Scientist: The site on this Mesorhizobium CdiI immunity protein domain-containing protein mixes acidic and basic side chains, hydrophobic patches and exposed loop backbone. How does a helical minibinder satisfy all that chemistry at once?

Target: MTDNTGGAGTPKVAERPISDILLNQRYRNHLIGYFEWVSSHEEQRKYQAAVPNVRIPHEAFNQWGDYASDEVLEHYAEPVFSIDEQQALRDYRTVLNRVSDDTPKMLPPLEQVIGTEPWERLRRAAARALEVFMRRGPFDWEVEQFPAV

Starting binder: SLSERYLHYLRFIFKELTRENEATDDKKELQNILKGVEFMIKRTEEGAEKYPEVREELLIVLEKFKALREKVIEKLKQ

Computed backbone of the complex, before any changes:
């Protein structure tokens, strides 16, 4: 049992950051959700309809930056991210960076990007990454599935 | 760069939402604009944390979106 700051203070469990394992489980779940919507025209359209006055194609780049920046990717490791999942993220990043180079800085509305060659490359790459991640599927948001023993 | 794309996107959407707010008094349209403005405030706050090289520019854009939010809310009250 961990001694929480001796007997003088209240336990700091609620004030401490979540464990690295649980944090990575949550990032992994976010990446699955990201690949689900990027790989699916139907989900892309649902997202755009929920926020009709912004341009959802930008979220493909913005959310990648949230969950999988180059620095963050170096810290994704077993057991939360399998070797295959780590490689799938790097493979997807290569495609995303190339699509970014091949498209204007201001992307057109969703219906104008759907069917374009760079966007469909990204969609297919997201589908490939999703297939790898769905071999194990999402993990619990609140309970570590890989506790230290 | 991703940070340049991010800043261009935010500036463009600010102009679009501003123009749309000026062009309508319809409450359903104004509620959609407000949803967009609130989405963009959160996105800009996140970008300011994430992209230090454009942080000052993003903080300027953030204040513009906050001011726009108040204008949209005021029109919704009419």
């Amino acid at each position: 049992m961990t001694d929480n700051t001796g007997g003088a203070g209240t336990p700091k469990v609620a004030e401490r950051p979540i464990s690295d394992i649980l944090l990575n489980q949550r990032y992994r779940n976010h990446l699955i959700g990201y690949f689900e919507w990027v790989s699916s025209h139907e989900e892309q359209r649902k997202y755009q309809a929920a926020v009709p006055n912004v341009r959802i194609p930008h979220e493909a780049f913005n959310q990648w930056g949230d969950y999988a920046s180059d620095e963050v990717l170096e810290h994704y490791a077993e057991p939360v991210f399998s070797i295959d999942e780590q490689q799938a993220l790097r493979d997807y990043r290569t495609v995303l960076n190339r699509v970014s180079d091949d498209t204007p800085k201001m992307l057109p509305p969703l219906e104008q990007v759907i069917g374009t060659e760079p966007w469909e490359r990204l969609r297919r790459a997201a589908a490939r990454a999703l297939e790898v991640f769905m071999r194990r599927g999402p993990f619990d948001w609140e309970v570590e599935q890989f506790p230290a023993v | 760069s991703l940070s340049e794309r991010y800043l261009h996107y935010l500036r463009f959407i600010f102009k679009e939402l501003t123009r749309e707010n000026e062009a309508t008094d319809d409450k359903k349209e104004l509620q959609n604009i407000l949803k967009g403005v609130e989405f963009m405030i959160k996105r800009t706050e996140e970008g300011a944390e994430k992209y230090p090289e454009v942080r000052e520019e993003l903080l300027i854009v953030l204040e513009k979106f906050k001011a726009l939010r108040e204008k949209v809310i005021e029109k919704l009250k009419q």

Colleague: We can compare each variant with the reference, meaning the best design so far. The structures and binding effects are all a model's predictions, presumably reasonable guesses, and none is measured.

Scientist: Predict the consequence of L17T for target engagement.

Colleague: Probably weaker engagement. L17, on the binder's first helix, rests against target loop residue N53. Threonine is shorter and less suited to a helix, which may cost that contact, but the variant cannot be placed reliably enough to tell.

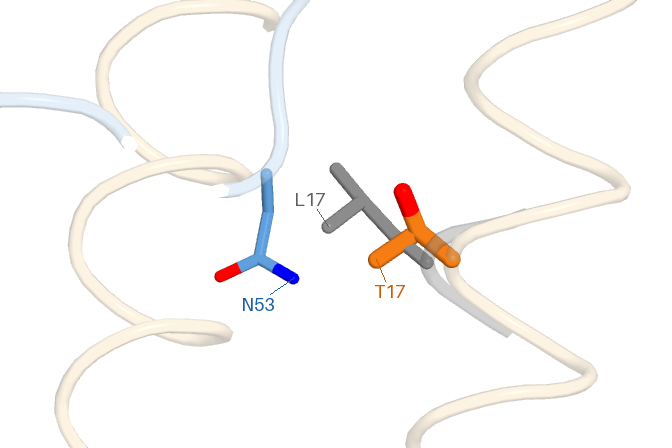
L17T beside target N53, with the old side chain gray, the new one orange and target residues blue. Each close-up shows one of several predicted models, with close polar atoms joined by dashes; only those that persist from model to model count as bonds in the text.

Scientist: Is Y9L predicted to improve on the reference?

Colleague: No, it is a large step backward. Y9, also on helix 1, lies against target R55, H58 and M106. With leucine, no dependable binding arrangement emerges. A broad aromatic ring may span those residues better than a small branched chain.

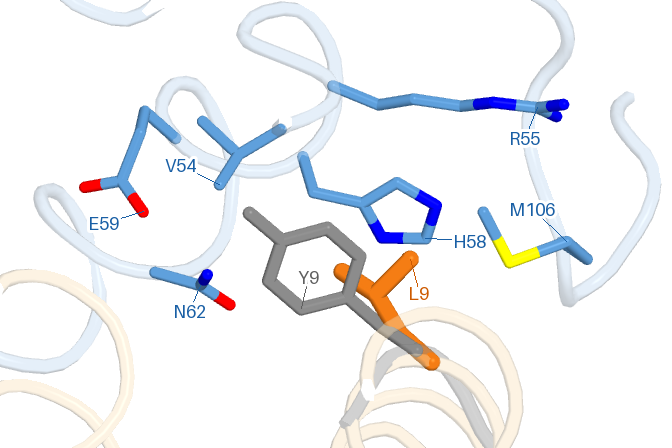
Y9L overlaid on the reference pose, with target V54, R55, H58, E59, N62 and M106.

Scientist: Say whether E46I hurts or helps binding.

Colleague: It is predicted to help greatly. E46, on the binder's second helix, puts a negative charge near target D66. Isoleucine hardly reaches D66, so the benefit probably comes from ending that repulsion. Binder K50 also trades its salt bridge with D66 for a hydrogen bond to that residue's backbone. E46I joins the reference.

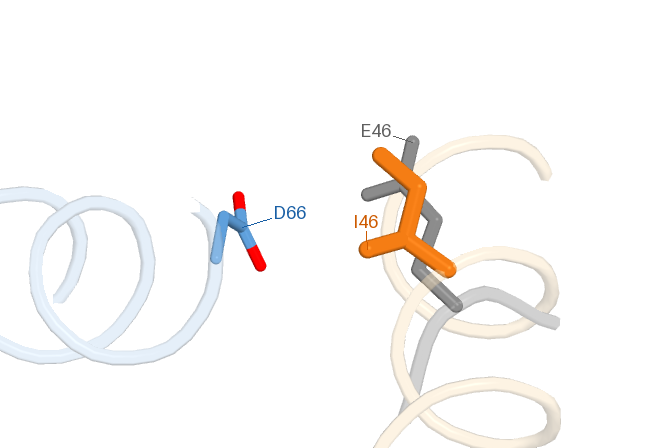
E46I beside target D66.

Scientist: Quick check on Y9F: gain, loss, or wash?

Colleague: A predicted wash, so tyrosine stays. In this reference the ring sits against target H58 and M106, and phenylalanine does the same. The hydroxyl appears to add little here.

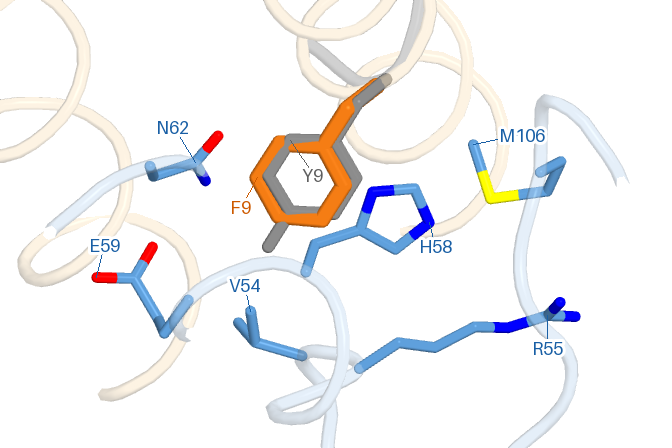
Y9F with target V54, R55, H58, E59, N62 and M106.

Scientist: What does Y9L do to engagement now that I46 is in place?

Colleague: It probably weakens it. Leucine still meets target H58 and M106, but binder F12 loses its contact with target R55. Since phenylalanine is tolerated, the ring itself may help seat this stretch of helix.

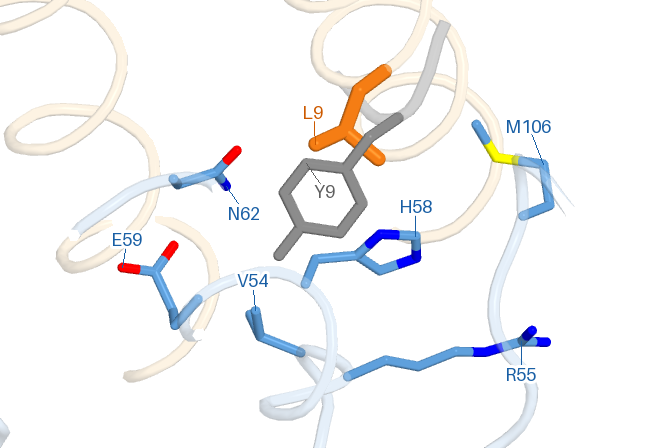
Y9L in the I46 background, with target V54, R55, H58, E59, N62 and M106.

Scientist: Should we expect Y6L to be an improvement?

Colleague: Yes, a large one, and it is carried forward. Y6 on helix 1 presses against target N62, whereas leucine only grazes it. Binder L2 and R5 regain contacts with target F61 seen in the starting design, and binder Y9 gains a hydrogen bond to the backbone of target R55. The smaller side chain may let the helix settle more comfortably.

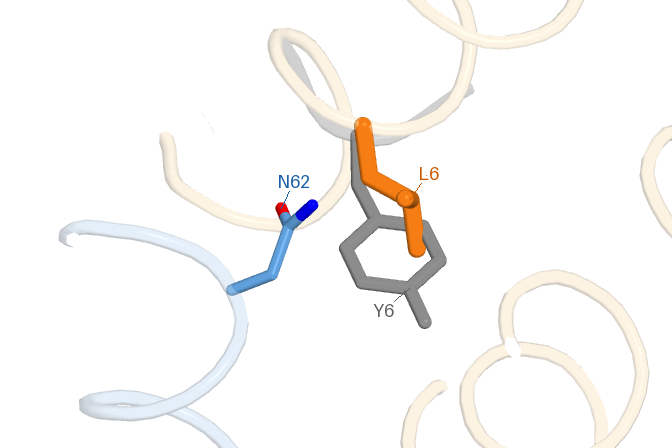
Y6L beside target N62.

Scientist: Does I46R hurt or help?

Colleague: Neither, by prediction, so I46 stays. Arginine, like isoleucine, scarcely contacts target D66, and no salt bridge forms, although binder R5 picks up contact with target H58. This suggests that losing the negative charge at binder position 46 matters more than adding a positive one.

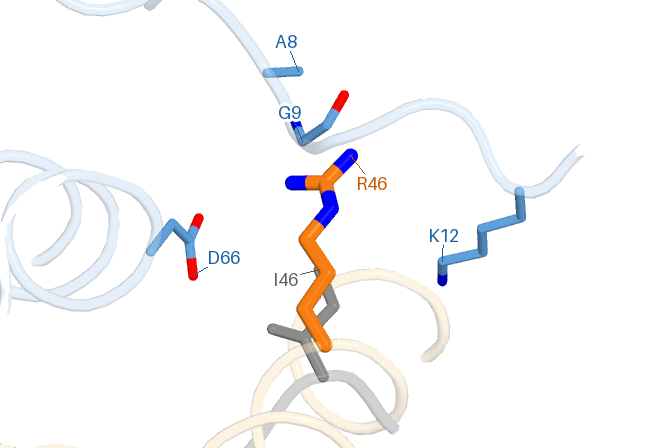
I46R with target A8, G9, K12 and D66.

Scientist: And G36A: gain, loss, or wash?

Colleague: A computed wash, and glycine stays. G36 on helix 2 only brushes target V51 and V54. Alanine's methyl reaches target N53, but binder I13 comes away from V54, so the two changes may cancel.

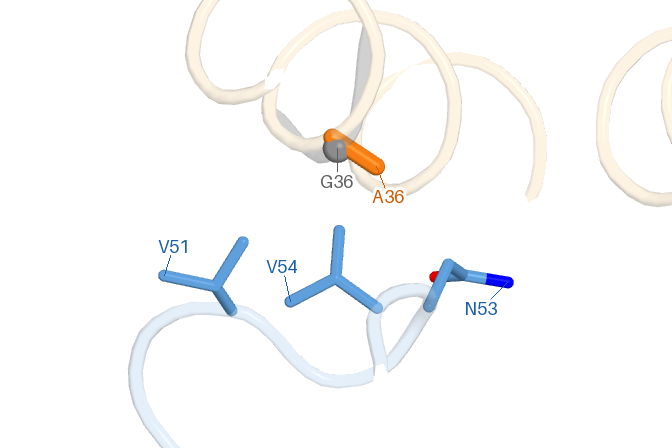
G36A with target V51, N53 and V54.

Scientist: Predict the consequence of Y9K/F12E/K35L.

Colleague: Probably much weaker engagement. In the reference, binder Y9 and F12 both lie against target R55 and M106, and Y9 also meets target H58. K35 on helix 2 just skims target A50 and V51. The variant has no trustworthy placement. Replacing two rings with charged groups plausibly strips away packing, but no single swap can take the blame.

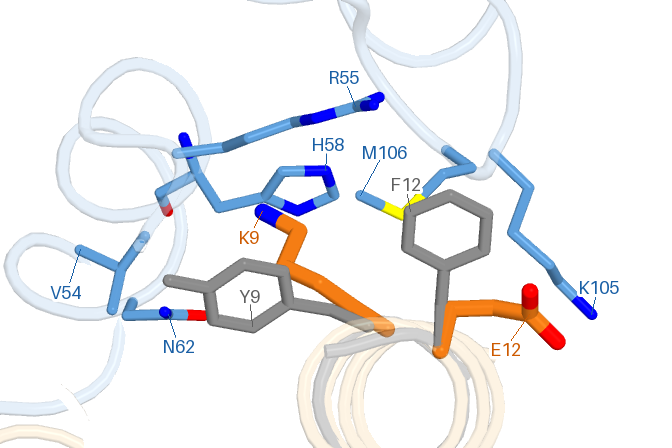
Y9K and F12E overlaid on the reference pose, with target V54, R55, H58, N62, K105 and M106.

Scientist: Is R43Q predicted to beat the reference?

Colleague: No, it falls far behind. R43 on helix 2 forms salt bridges with target E59 and D66 and leans on N62. Neutral glutamine cannot supply that charge pairing. The binder docks differently, with Q43 touching target I18 and hydrogen bonding to the backbone of target R16 and I18. Those new bonds apparently do not compensate.

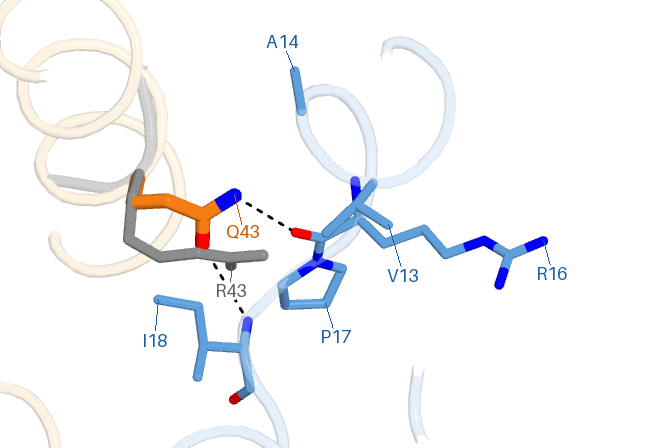
R43Q with the reference binder overlaid on the variant's pose, near target V13, A14, R16, P17 and I18.

Scientist: Say whether R43M hurts or helps.

Colleague: It hurts badly in the model. Methionine is long and flexible like arginine, but has no charge to offer target E59 and D66. The binder again sits differently, with M43 against target I18, so length alone seems insufficient.

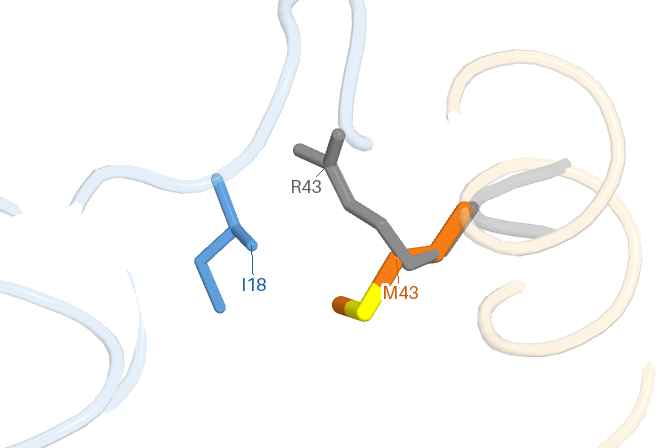
R43M with the reference binder overlaid on the variant's pose, near target I18.

Scientist: Gain, loss, or wash for G36Q?

Colleague: A large predicted loss. Where glycine hardly touches the target, glutamine lies against V51 and N53, hydrogen bonding to N53 and to the backbone of N53 and V54. Binder R5 and K50 gain contacts too. However, binder Y9 loses its bond to target R55, and binder I13 and N32 leave target V54 and P52, respectively. With alanine tolerated, the likely reading is that a bulkier group disturbs the fit around this loop.

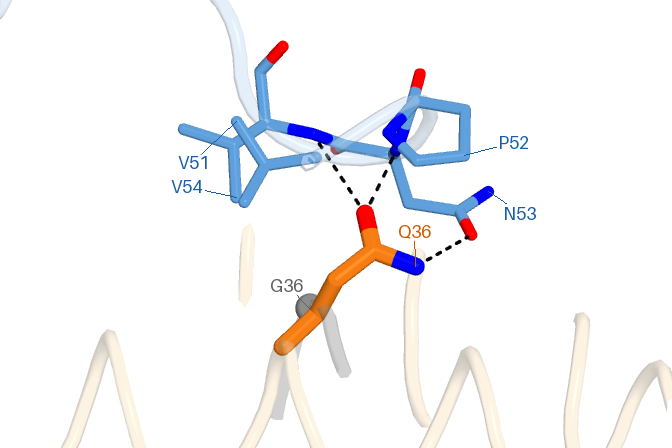
G36Q with target V51, P52, N53 and V54.

Scientist: How should L2M/R5K/I46V affect engagement?

Colleague: It is probably weaker. M2 keeps leucine's contact with target F61, and V46 stays marginal to target D66. R5 on helix 1 hydrogen bonds to target S100 and T103 and to the backbone of S100, P104 and K105. Lysine keeps part of this network, but loses the bonds to the S100 side chain and K105 backbone, along with the F61 contact. Binder K50 also loses a bond to target S69. The thinner network is a plausible cause, though the swaps are not separated.

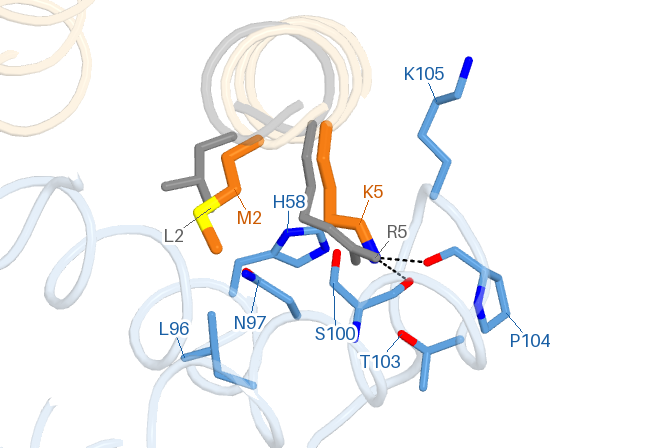
R5K and L2M with target H58, L96, N97, S100, T103, P104 and K105.

Scientist: Is R5V on its own expected to be an improvement?

Colleague: No, a major step backward, with no reliable docking. Valine is short and its side chain cannot donate hydrogen bonds. It presumably cannot replace arginine's reach to the carbonyls and hydroxyls between target S100 and K105.

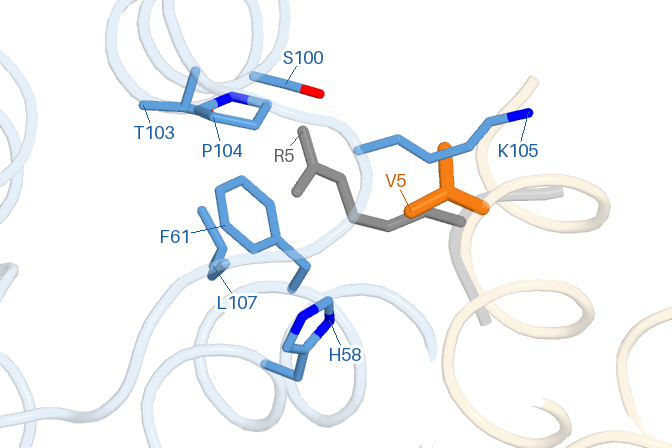
R5V overlaid on the reference pose, with target H58, F61, S100, T103, P104, K105 and L107.

Scientist: Does R43T help or hurt?

Colleague: It is predicted to hurt severely. The salt bridges to target E59 and D66 disappear, the binding arrangement changes, and threonine finds no consistent partner. Three different neutral replacements fare alike, which suggests that arginine's charge and reach hold the binder in position.

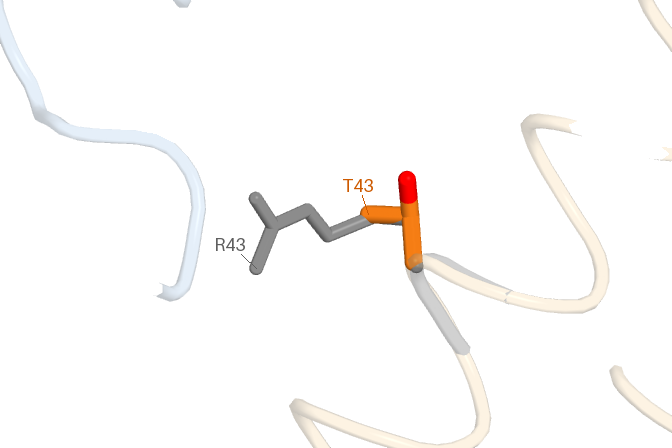
R43T with the reference binder overlaid on the variant's pose.

Scientist: Quick check on Y9F/F12E/I13Q: gain, loss, or wash?

Colleague: A predicted gain, and it becomes the reference. F9 stays against target H58 and M106 but gives up tyrosine's packing and backbone bond with target R55. E12 keeps M106 and also leaves R55. Q13 preserves isoleucine's contact with target V54 while adding hydrogen bonds to the backbone of target N53 and R55. Binder E16 gains a salt bridge with R55, while binder R5 loses its contacts with target K105.

The loop may be better served by these polar partners. Y9F alone is neutral in an earlier reference, and F12E also appears in a variant that fares poorly, so the credit belongs to the combination.

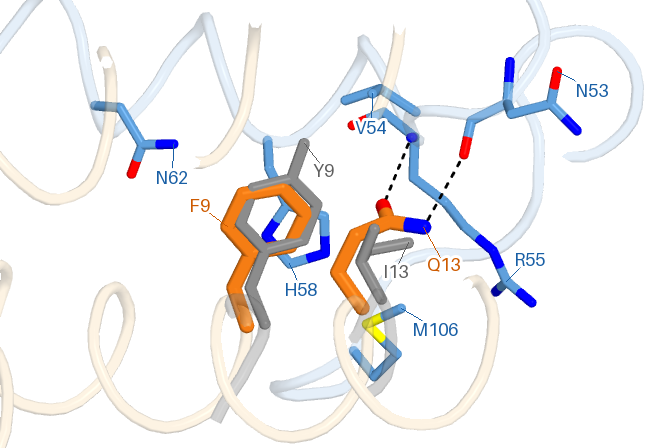
Y9F and I13Q with target N53, V54, R55, H58, N62 and M106.

Scientist: Which design comes out best overall?

Colleague: The one carrying Y6L/Y9F/F12E/I13Q/E46I. It is predicted to be far better than the start, and its interface is modelled with confidence.

Final binder: SLSERLLHFLREQFKELTRENEATDDKKELQNILKGVEFMIKRTEIGAEKYPEVREELLIVLEKFKALREKVIEKLKQ

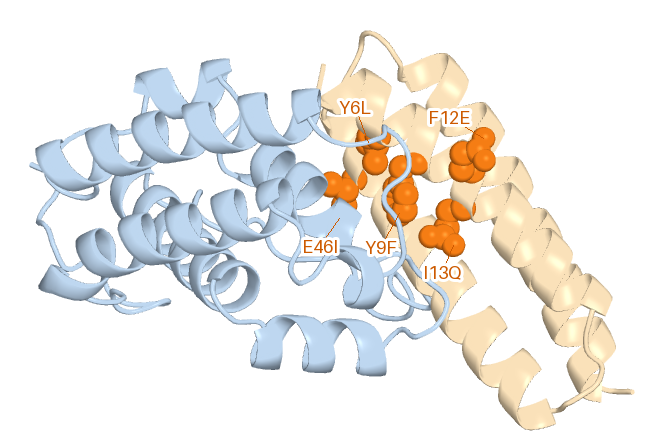
The final complex, with the target pale blue, the binder pale orange and side chains that differ from the start as orange spheres.

Scientist: So what does this target want from a binder?

Colleague: The predictions favor two arginine anchors: binder R5, donating hydrogen bonds to target S100, T103 and P104, and binder R43, pairing with target E59 and D66. They also favor an aromatic ring at binder position 9, against target H58 and M106. Along the target loop from N53 to R55, they favor keeping binder L17 and combining Q13 with F9 and E12, a setting in which binder E16 pairs with R55. Binder F39 and M40 cover target V54, though no swap tests them.

At the edges, the predictions prefer leucine to tyrosine at binder position 6, glycine or alanine at 36, and isoleucine or arginine at 46. They argue against shortening or neutralizing either anchor, removing the ring at 9, adding glutamine's bulk at 36, or placing a negative charge at 46 beside target D66.